Interviewer: What is the target?

Designer: It is an NYN domain-containing protein from Rhodobacterales, possibly a single domain of it. The site spans several strands and neighbouring helices and loops, mixing hydrophobic, polar and charged residues.

Interviewer: The target sequence is: MRRSKAPENWAVVDGSNILHWREGIPDIATVREVVDALTASGLTPGVVFDANVGYKISDRYMNYKALASLLGLPVDRVMVAPKGTPADPLILQVARDLGATIVTNDRFRDWVDDYPNVLQAKELVQGGYRNGTLWLAL

The starting binder is a 118-residue nanobody: DVQLVESGGGLVQPGGSLRLSCVASGFTLVFFKSGWVRQAPGKGLEWVSEITVGSPTKYADSVKGRFAISRDNAKNTLYLQMNRLKPEDTAVYYCARGENQSKDFDYAGQGTQVTVSS

Backbone model:
């Protein structure tokens, strides 16, 4: 039986931050565009959301399976933080463990003392929209 | 294909230590809950320990203070350090995974035998 290799070149996507990149309006399609752009550039996206994402894009809680379906990702690439738990430390822990770049406009200032090596060694990839077109600082 | 391959079992005297390893392939461990279950001779499966990103490690009461679960997500490998082993720890130990927010495991390996006897 041929053994498949674990994915490499991970990018950890701050899904709840990116949700608002298009004019501050929460939109899952924005996260999907970022995921697709990262995949096209040869990275392997994994997405972390806070627990509020489902309420912001629909009027109900959404679990990781539903979000993975909306993003066109396998379910093992999407994580939702437990209710009442901030997503930032999960993003930072996953990025540290995978040696991943982090895609976000958040500076993680509240977490610098807790994750100094991750934030010093990791490139944060910023992005946004310019004249309706997604840009990522890859 | 999803695989979990355990190793590190064996025969050990009471009071001894063993370290079990479990190499995962076909999926990325950090995105899953993972842990250990065991089956003693003639008994059902017993949950032993689990680890999930962002939460404290958890242990069955029978092993608290003696066993330590850890994982190296860069190597896609789960560990169980077992100290101060007792004859009642004799079992086949299975590495297991579950979806991150599920209460249950959905995959387990073939197991590794741990025998504690003098």
């Amino acid at each position: 039986m041929r053994r498949s290799k674990a994915p490499e070149n991970w990018a950890v996507v701050d899904g709840s931050n990116i949700l608002h990149w298009r004019e501050g309006i929460p939109d899952i399609a924005t996260v999907r565009e970022v995921v697709d752009a990262l995949t096209a550039s040869g990275l392997t996206p994994g997405v972390v959301f806070d627990a509020n994402v489902g309420y912001k894009i629909s009027d109900r809680y959404m679990n990781y399976k539903a979000l993975a379906s909306l993003l066109g990702l396998p379910v093992d690439r999407v994580m939702v933080a437990p209710k009442g738990t901030p997503a930032d430390p999960l993003i930072l822990q996953v990025a540290r463990d995978l040696g991943a770049t982090i895609v976000t406009n958040d500076r993680f200032r509240d977490w610098v003392d807790d994750y100094p090596n991750v934030l010093q060694a990791k490139e944060l990839v910023q992005g946004g929209y310019r004249n309706g077109t997604l840009w990522l600082a890859l | 294909d999803v695989q979990l391959v355990e190793s590190g079992g064996g025969l050990v005297q009471p009071g001894g230590s063993l370290r079990l390893s479990c190499v995962a392939s076909g999926f990325t461990l950090v995105f899953f809950k993972s842990g250990w279950v065991r089956q003693a001779p003639g008994k059902g499966l017993e949950w032993v320990s689990e680890i999930t990103v962002g939460s404290p490690t958890k242990y069955a009461d029978s092993v608290k203070g003696r066993f330590a679960i850890s994982r190296d997500n860069a190597k896609n490998t789960l560990y169980l350090q077992m100290n101060r082993l007792k004859p009642e720890d004799t079992a086949v130990y299975y590495c297991a995974r579950g979806e991150n927010q599920s209460k249950d495991f959905d995959y387990a390996g073939q197991g590794t035998q741990v025998t504690v006897s003098s």

How should I read the results?

Designer: Every structure and binding effect here is predicted rather than measured. Mutations are always in the binder, and numbering runs sequentially along each chain, without an antibody scheme.

Interviewer: Binder Asn100 only grazes target Met79 and Val80. Does p.Asn100Gln improve predicted affinity?

Designer: Yes, predicted affinity improves, and this becomes the working design. Gln100 rests against target Tyr64 and Met79 and hydrogen-bonds to the Val78 backbone. Its extra methylene probably brings the amide within reach of that strand.

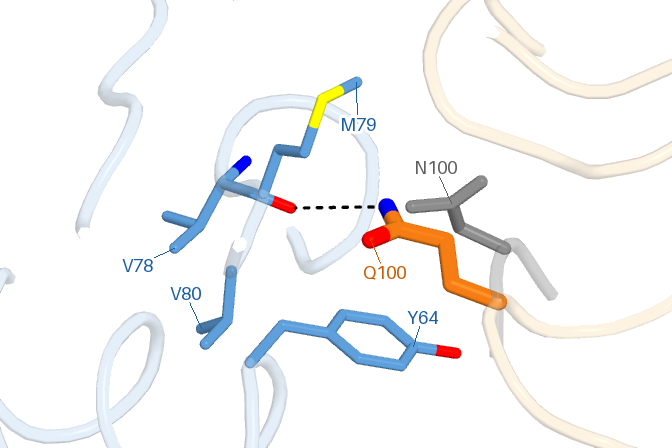
The p.Asn100Gln mutation, with the old side chain gray, the new one orange, and target Tyr64, Val78, Met79 and Val80 blue. Each close-up shows one of several predicted models, with close polar atoms joined by dashes; a bond that most other predictions lack is treated as absent in the text.

Interviewer: Binder Val30 sits against target Val94 and Leu98. Is the p.Val30Ile variant predicted to bind better or worse than the working design?

Designer: Better; modelled binding improves, so it is carried forward. Ile30 keeps both contacts and adds target Asp97, which also gains a salt bridge with binder Arg71. The larger side chain likely fills more space along that helix.

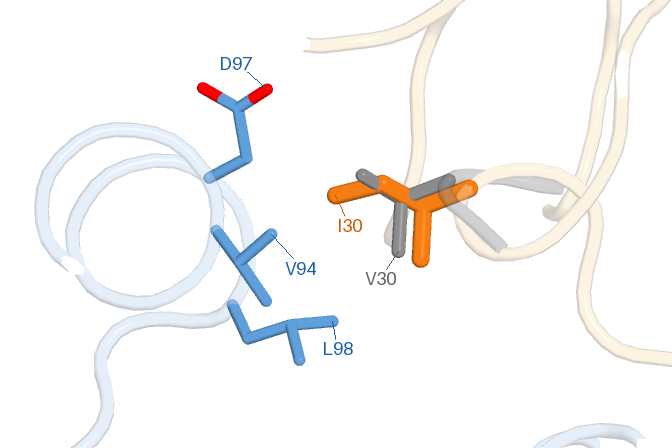
The p.Val30Ile mutation beside target Val94, Asp97 and Leu98.

Interviewer: Binder Glu99 touches target Tyr64 and forms a salt bridge with Lys65. Is modelled binding preserved with p.Glu99Met?

Designer: No, predicted binding is reduced. Methionine touches target Tyr64 and Val75, but the binder shifts and its Thr28 loses target Asp76. Losing the charge pair probably outweighs the new packing.

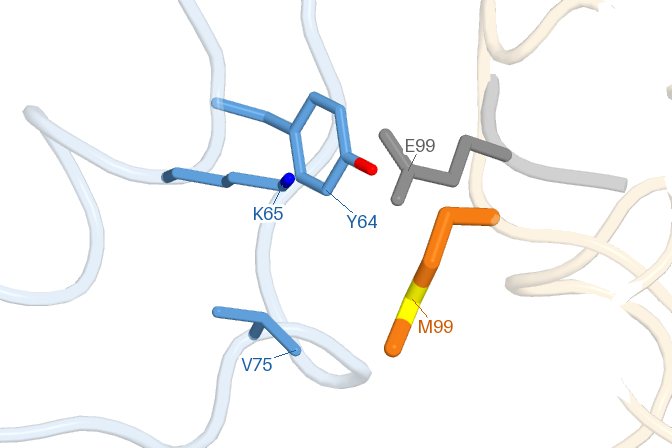
The p.Glu99Met mutation near target Tyr64, Lys65 and Val75.

Interviewer: Do p.Thr28Ala, p.Phe32Met and p.Gln101Asp together improve computed affinity?

Designer: Thr28 touches target Trp10 and hydrogen-bonds to Asp76; Phe32 contacts target Tyr64 and Asp76; Gln101 hydrogen-bonds to the target's Val80 backbone and leans on Pro82. With these mutations, predicted affinity drops. The pose moves, leaving Ala28 on target Trp10, Met32 on Asp76 and Asp101 on Tyr64. Lost hydrogen bonds may explain it, though no single mutation can be blamed.

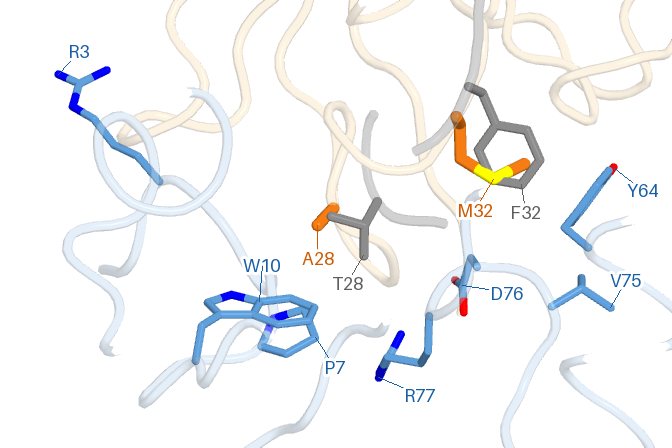
The p.Thr28Ala and p.Phe32Met mutations near target Trp10, Tyr64 and Asp76.

Interviewer: Take p.Thr28Ala and p.Gln101Asp with p.Ser102Gly, whose serine has no lasting target contact. Is the prediction better or worse?

Designer: Much worse. Ala28 keeps target Trp10 and a backbone hydrogen bond to Asp76, but Asp101 merely brushes target Tyr61, Asn63 and Tyr64. The binder shifts and its Arg71 salt bridge breaks, so several lost polar contacts may contribute.

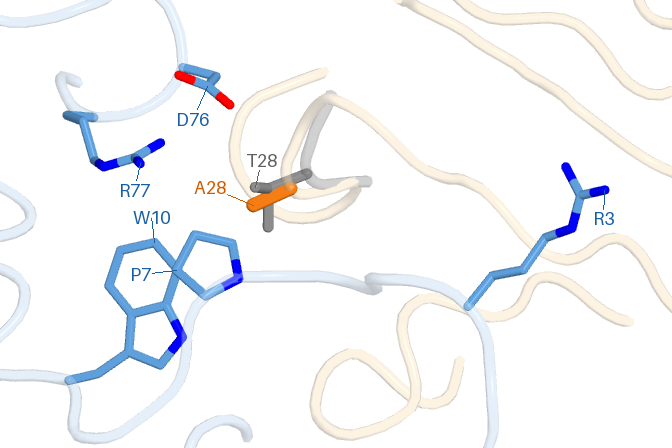
The p.Thr28Ala mutation beside target Trp10, Asp76 and Arg77.

Interviewer: Binder Phe31 nestles among target Trp10, Asp76, Arg77 and Met79. Is binding expected to survive p.Phe31Ser?

Designer: No, predicted binding is greatly reduced, and the binder cannot be placed reliably. Serine is probably too small and polar to replace the ring.

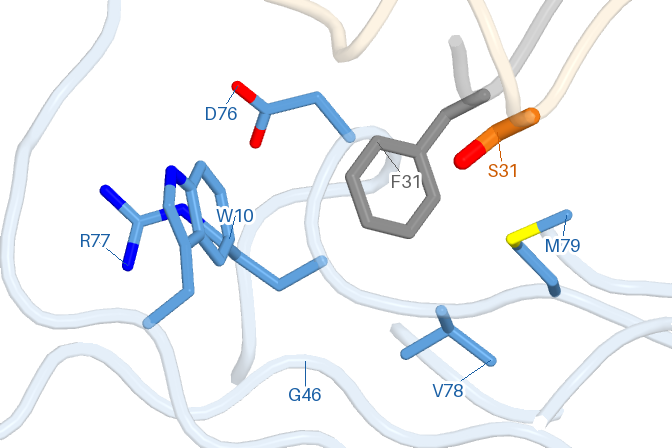
The p.Phe31Ser mutation among target Trp10, Asp76, Arg77 and Met79.

Interviewer: Does p.Ser102Gly alone, replacing that unengaged serine, improve predicted affinity?

Designer: No, computed affinity is about steady, and the working design keeps serine. Glycine finds no lasting contact either, suggesting the earlier triple's loss came from its other mutations.

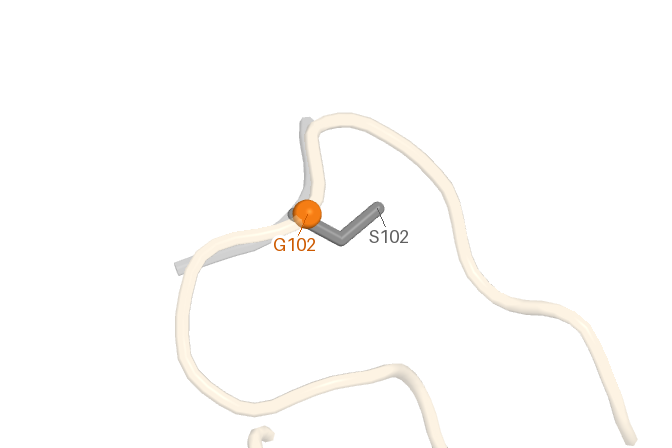
The p.Ser102Gly mutation, with no target residue near enough to draw.

Interviewer: I'm deciding whether to order the variant with p.Ile30Arg, p.Phe32Trp and p.Val53Ile. Is it predicted to bind better or worse?

Designer: Ile30 touches target Val94, Asp97 and Leu98; Phe32 touches target Tyr64 and Asp76; Val53 touches target Met79, Leu90, Gln93 and Val94. The variant is predicted to bind worse. Arg30 adds target Met79 and a salt bridge to Asp97, but Trp32 keeps only target Asp76, and Ile53 only Met79. Three enlargements at once may crowd the interface.

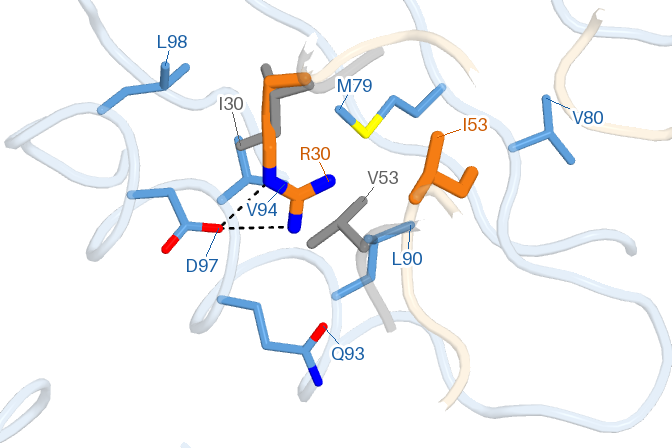
The p.Ile30Arg and p.Val53Ile mutations near target Met79, Val94 and Asp97.

Interviewer: Binder Gln100 contacts target Tyr64 and Met79 and hydrogen-bonds to the Val78 and Val80 backbone. Is predicted binding preserved with p.Gln100Met?

Designer: No, modelled binding is reduced. Met100 retains only target Met79. Methionine has similar length, so the missing amide is the likely cause.

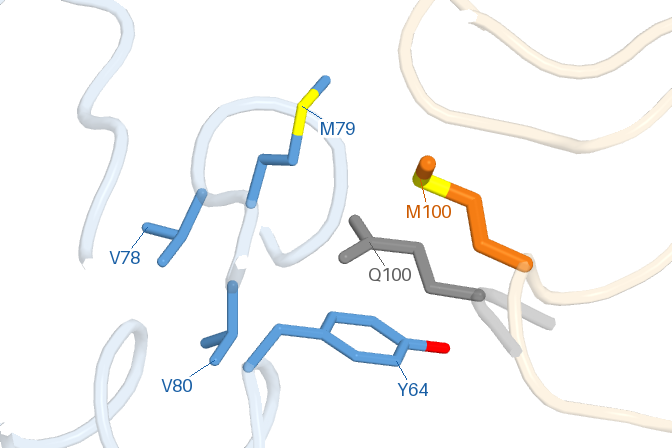
The p.Gln100Met mutation beside target Tyr64, Val78, Met79 and Val80.

Interviewer: Does p.Gln100Ile, replacing that same backbone-bonding glutamine, improve modelled affinity?

Designer: No, predicted affinity drops. Ile100 meets target Met79 and Pro82, but hydrophobic contact apparently cannot repay the lost hydrogen bonds.

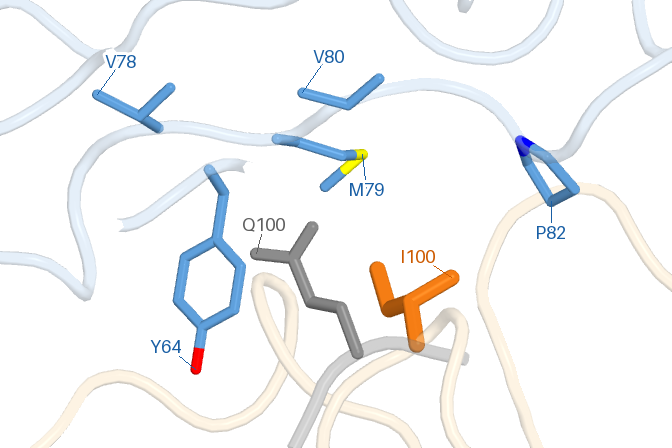
The p.Gln100Ile mutation near target Val78, Met79, Val80 and Pro82.

Interviewer: Binder Phe27 skims target Asp76, Ile30 lies along the target's Val94 helix, and Phe31 contacts the patch around target Met79. Are p.Phe27Tyr, p.Ile30Asp and p.Phe31Tyr together expected to fare better or worse?

Designer: Far worse in the prediction, with no dependable binding arrangement. Asp30 might repel target Asp97, and Tyr31 might bury a hydroxyl, but the effects cannot be separated.

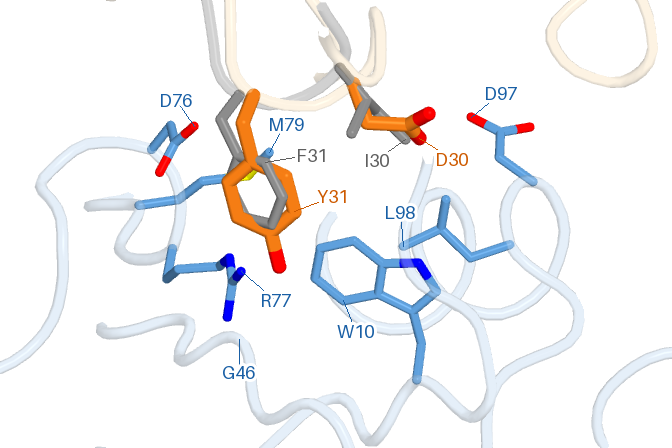
The p.Phe31Tyr and p.Ile30Asp mutations with target Trp10, Met79, Asp97 and Leu98.

Interviewer: Is computed binding preserved when p.Phe31Arg replaces the ring touching target Trp10, Asp76, Arg77 and Met79?

Designer: No, expected binding falls sharply, and no trustworthy pose emerges. With both serine and arginine disfavored, this spot seems to need hydrophobic bulk.

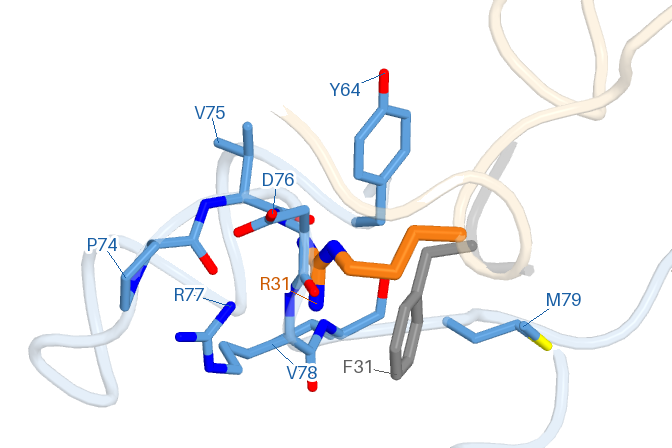
The p.Phe31Arg variant laid onto the earlier design's pose, near target Asp76, Arg77 and Met79.

Interviewer: Binder Glu99 still engages target Tyr64 and Lys65. Does p.Glu99Leu improve predicted affinity?

Designer: No, computed affinity drops. Leucine hardly reaches target Tyr64 and Val75, the pose moves, and binder Thr28 again loses target Asp76. As with methionine, this suggests the salt bridge helps position the binder.

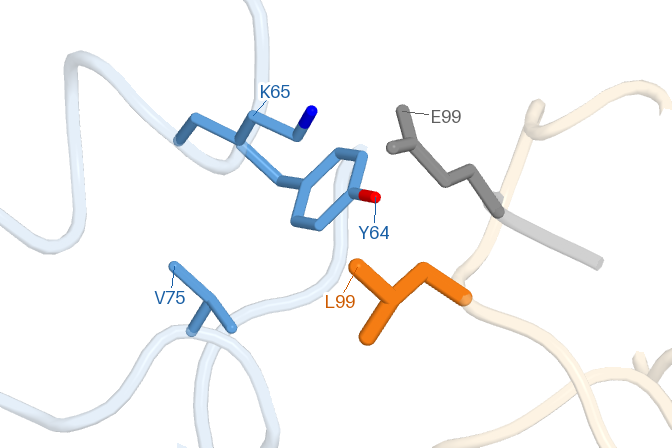
The p.Glu99Leu mutation beside target Tyr64, Lys65 and Val75.

Interviewer: Is the variant combining p.Thr28Ala, p.Phe32Leu and p.Val53Ile predicted to bind better or worse than the working design?

Designer: Thr28 engages target Trp10 and Asp76, Phe32 target Tyr64 and Asp76, and Val53 target Met79, Leu90, Gln93 and Val94. Predicted binding improves, and all three mutations join the working design. Ala28 keeps target Trp10 and the backbone bond to Asp76, Leu32 touches its partners only lightly, and Ile53 keeps all but Leu90. Meanwhile, binder Phe31 trades target Trp10 and Asp76 for Gly46, Val48 and Val94. That more hydrophobic seat may explain the gain, which belongs to the combination.

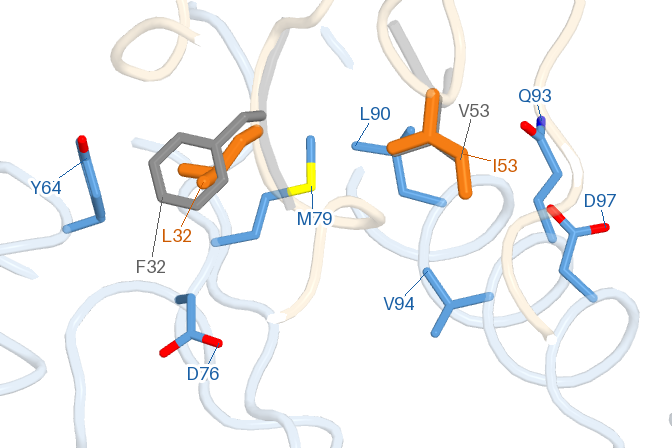
The p.Val53Ile and p.Phe32Leu mutations near target Tyr64, Asp76, Met79, Gln93 and Val94.

Interviewer: Binder Gly54 makes a backbone hydrogen bond to target Gln93, binder Ser55 has no stable contact, and Gln101 holds target Val80 and Pro82. Is predicted binding preserved with p.Gly54Val, p.Ser55Gly and p.Gln101Asp?

Designer: No, modelled binding is greatly reduced. Val54 touches target Leu90 instead, Gly55 stays unengaged, and Asp101 grazes target Asn63 and Tyr64. Binder Gln100 also loses its bond to target Val78, so missing hydrogen bonds are a plausible cause.

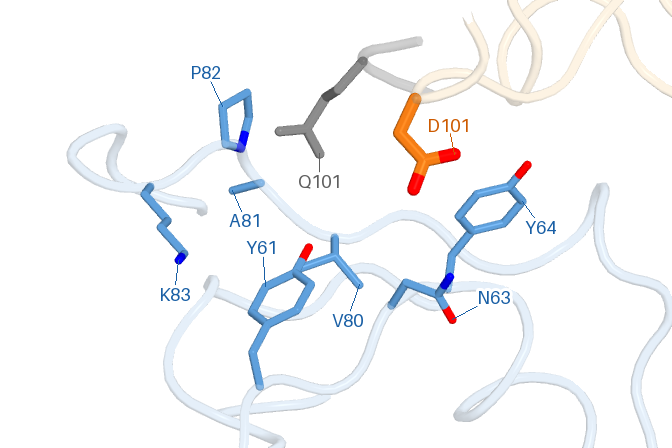
The p.Gln101Asp mutation near target Asn63, Tyr64, Val80 and Pro82.

Interviewer: Does p.Gln101Asp alone, replacing the partner of target Val80 and Pro82, improve computed affinity?

Designer: No, predicted affinity drops steeply. Asp101 makes no lasting contact, and binder Gln100 also loses its bond to target Val80. Aspartate is shorter, charged and lacks an amide donor, which probably suits this backbone poorly.

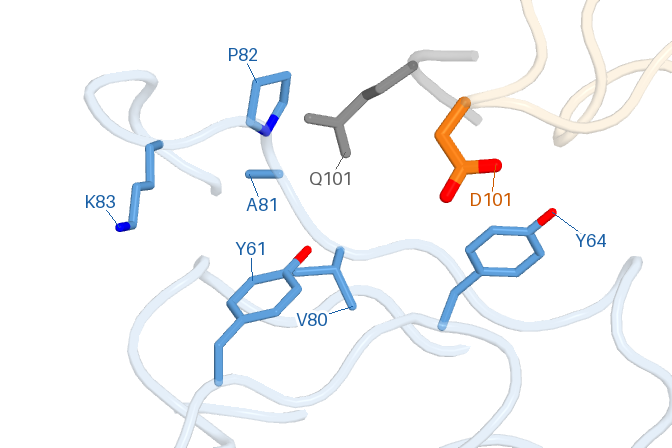
The p.Gln101Asp mutation with target Tyr61, Tyr64, Val80 and Pro82.

Interviewer: Binder Leu32 brushes target Tyr64 and Asp76, while Gly54 and Gln101 bond to target Gln93 and Val80. Are p.Leu32Met, p.Gly54Val and p.Gln101Asp together predicted to do better or worse?

Designer: Far worse, as computed. In a shifted pose, Met32 meets target Asp76 and Val54 meets target Pro82 and Leu90, while Asp101 has no steady partner. The added packing apparently cannot offset the lost hydrogen bonds.

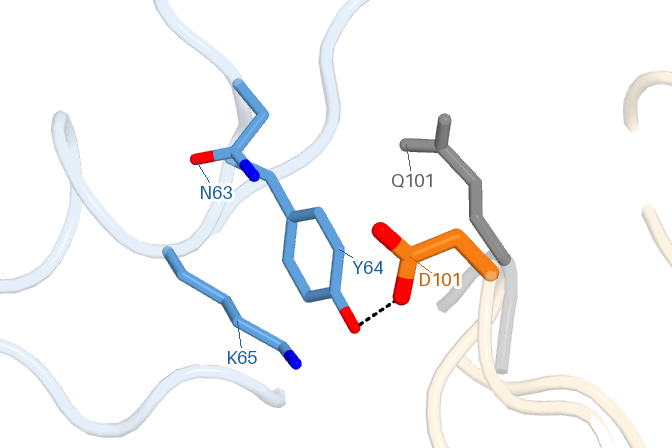
The p.Gln101Asp mutation, with the old binder laid onto the new pose, near target Asn63, Tyr64 and Lys65.

Interviewer: Binder Phe27 scarcely reaches target Asp76. Is modelled binding preserved with p.Phe27Asn?

Designer: No, predicted binding is greatly reduced. Asn27 hydrogen-bonds to target Asp76, but binder Phe31 loses target Val48 and Val94, and binder Gly54 loses target Gln93. The ring may support the binding loop from within.

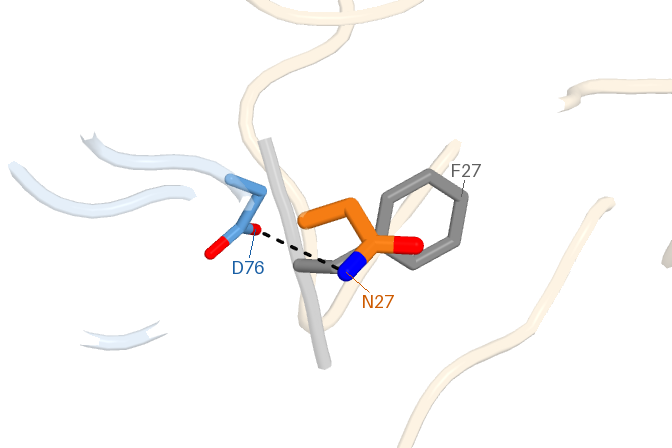
The p.Phe27Asn mutation beside target Asp76.

Interviewer: Which design comes out best?

Designer: The one carrying p.Thr28Ala, p.Val30Ile, p.Phe32Leu, p.Val53Ile and p.Asn100Gln, predicted to bind far better than the start, with a confidently modelled interface: DVQLVESGGGLVQPGGSLRLSCVASGFALIFLKSGWVRQAPGKGLEWVSEITIGSPTKYADSVKGRFAISRDNAKNTLYLQMNRLKPEDTAVYYCARGEQQSKDFDYAGQGTQVTVSS

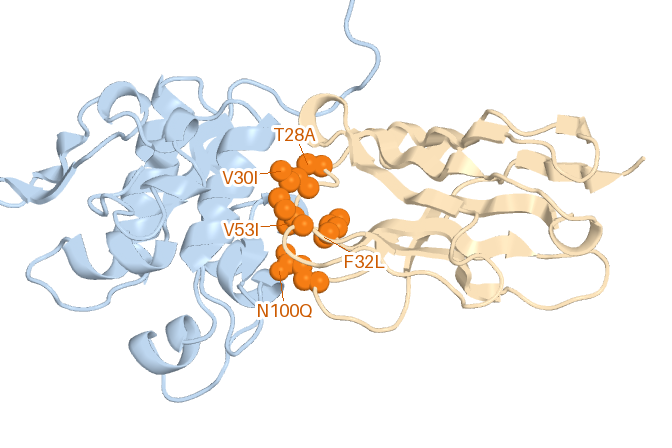
The final complex, with the target pale blue, the binder pale orange, and side chains that differ from the start as orange spheres.

Interviewer: What does this target want from a binder?

Designer: The predictions favor a hydrophobic centre: binder Phe31 against target Val48, Met79 and Val94, flanked by binder Ile30 and Ile53. Around it, they favor long amides at binder positions 100 and 101 to reach the target backbone, Glu99 paired with target Lys65, and Gly54 bonded to target Gln93. Binder Ala28, Leu32 and Ile53 are supported only as a set.

They disfavor serine or arginine at binder position 31, the hydrophobic replacements tried at 99 and 100, and aspartate at 101. They also favor keeping binder Phe27, however little it touches the target.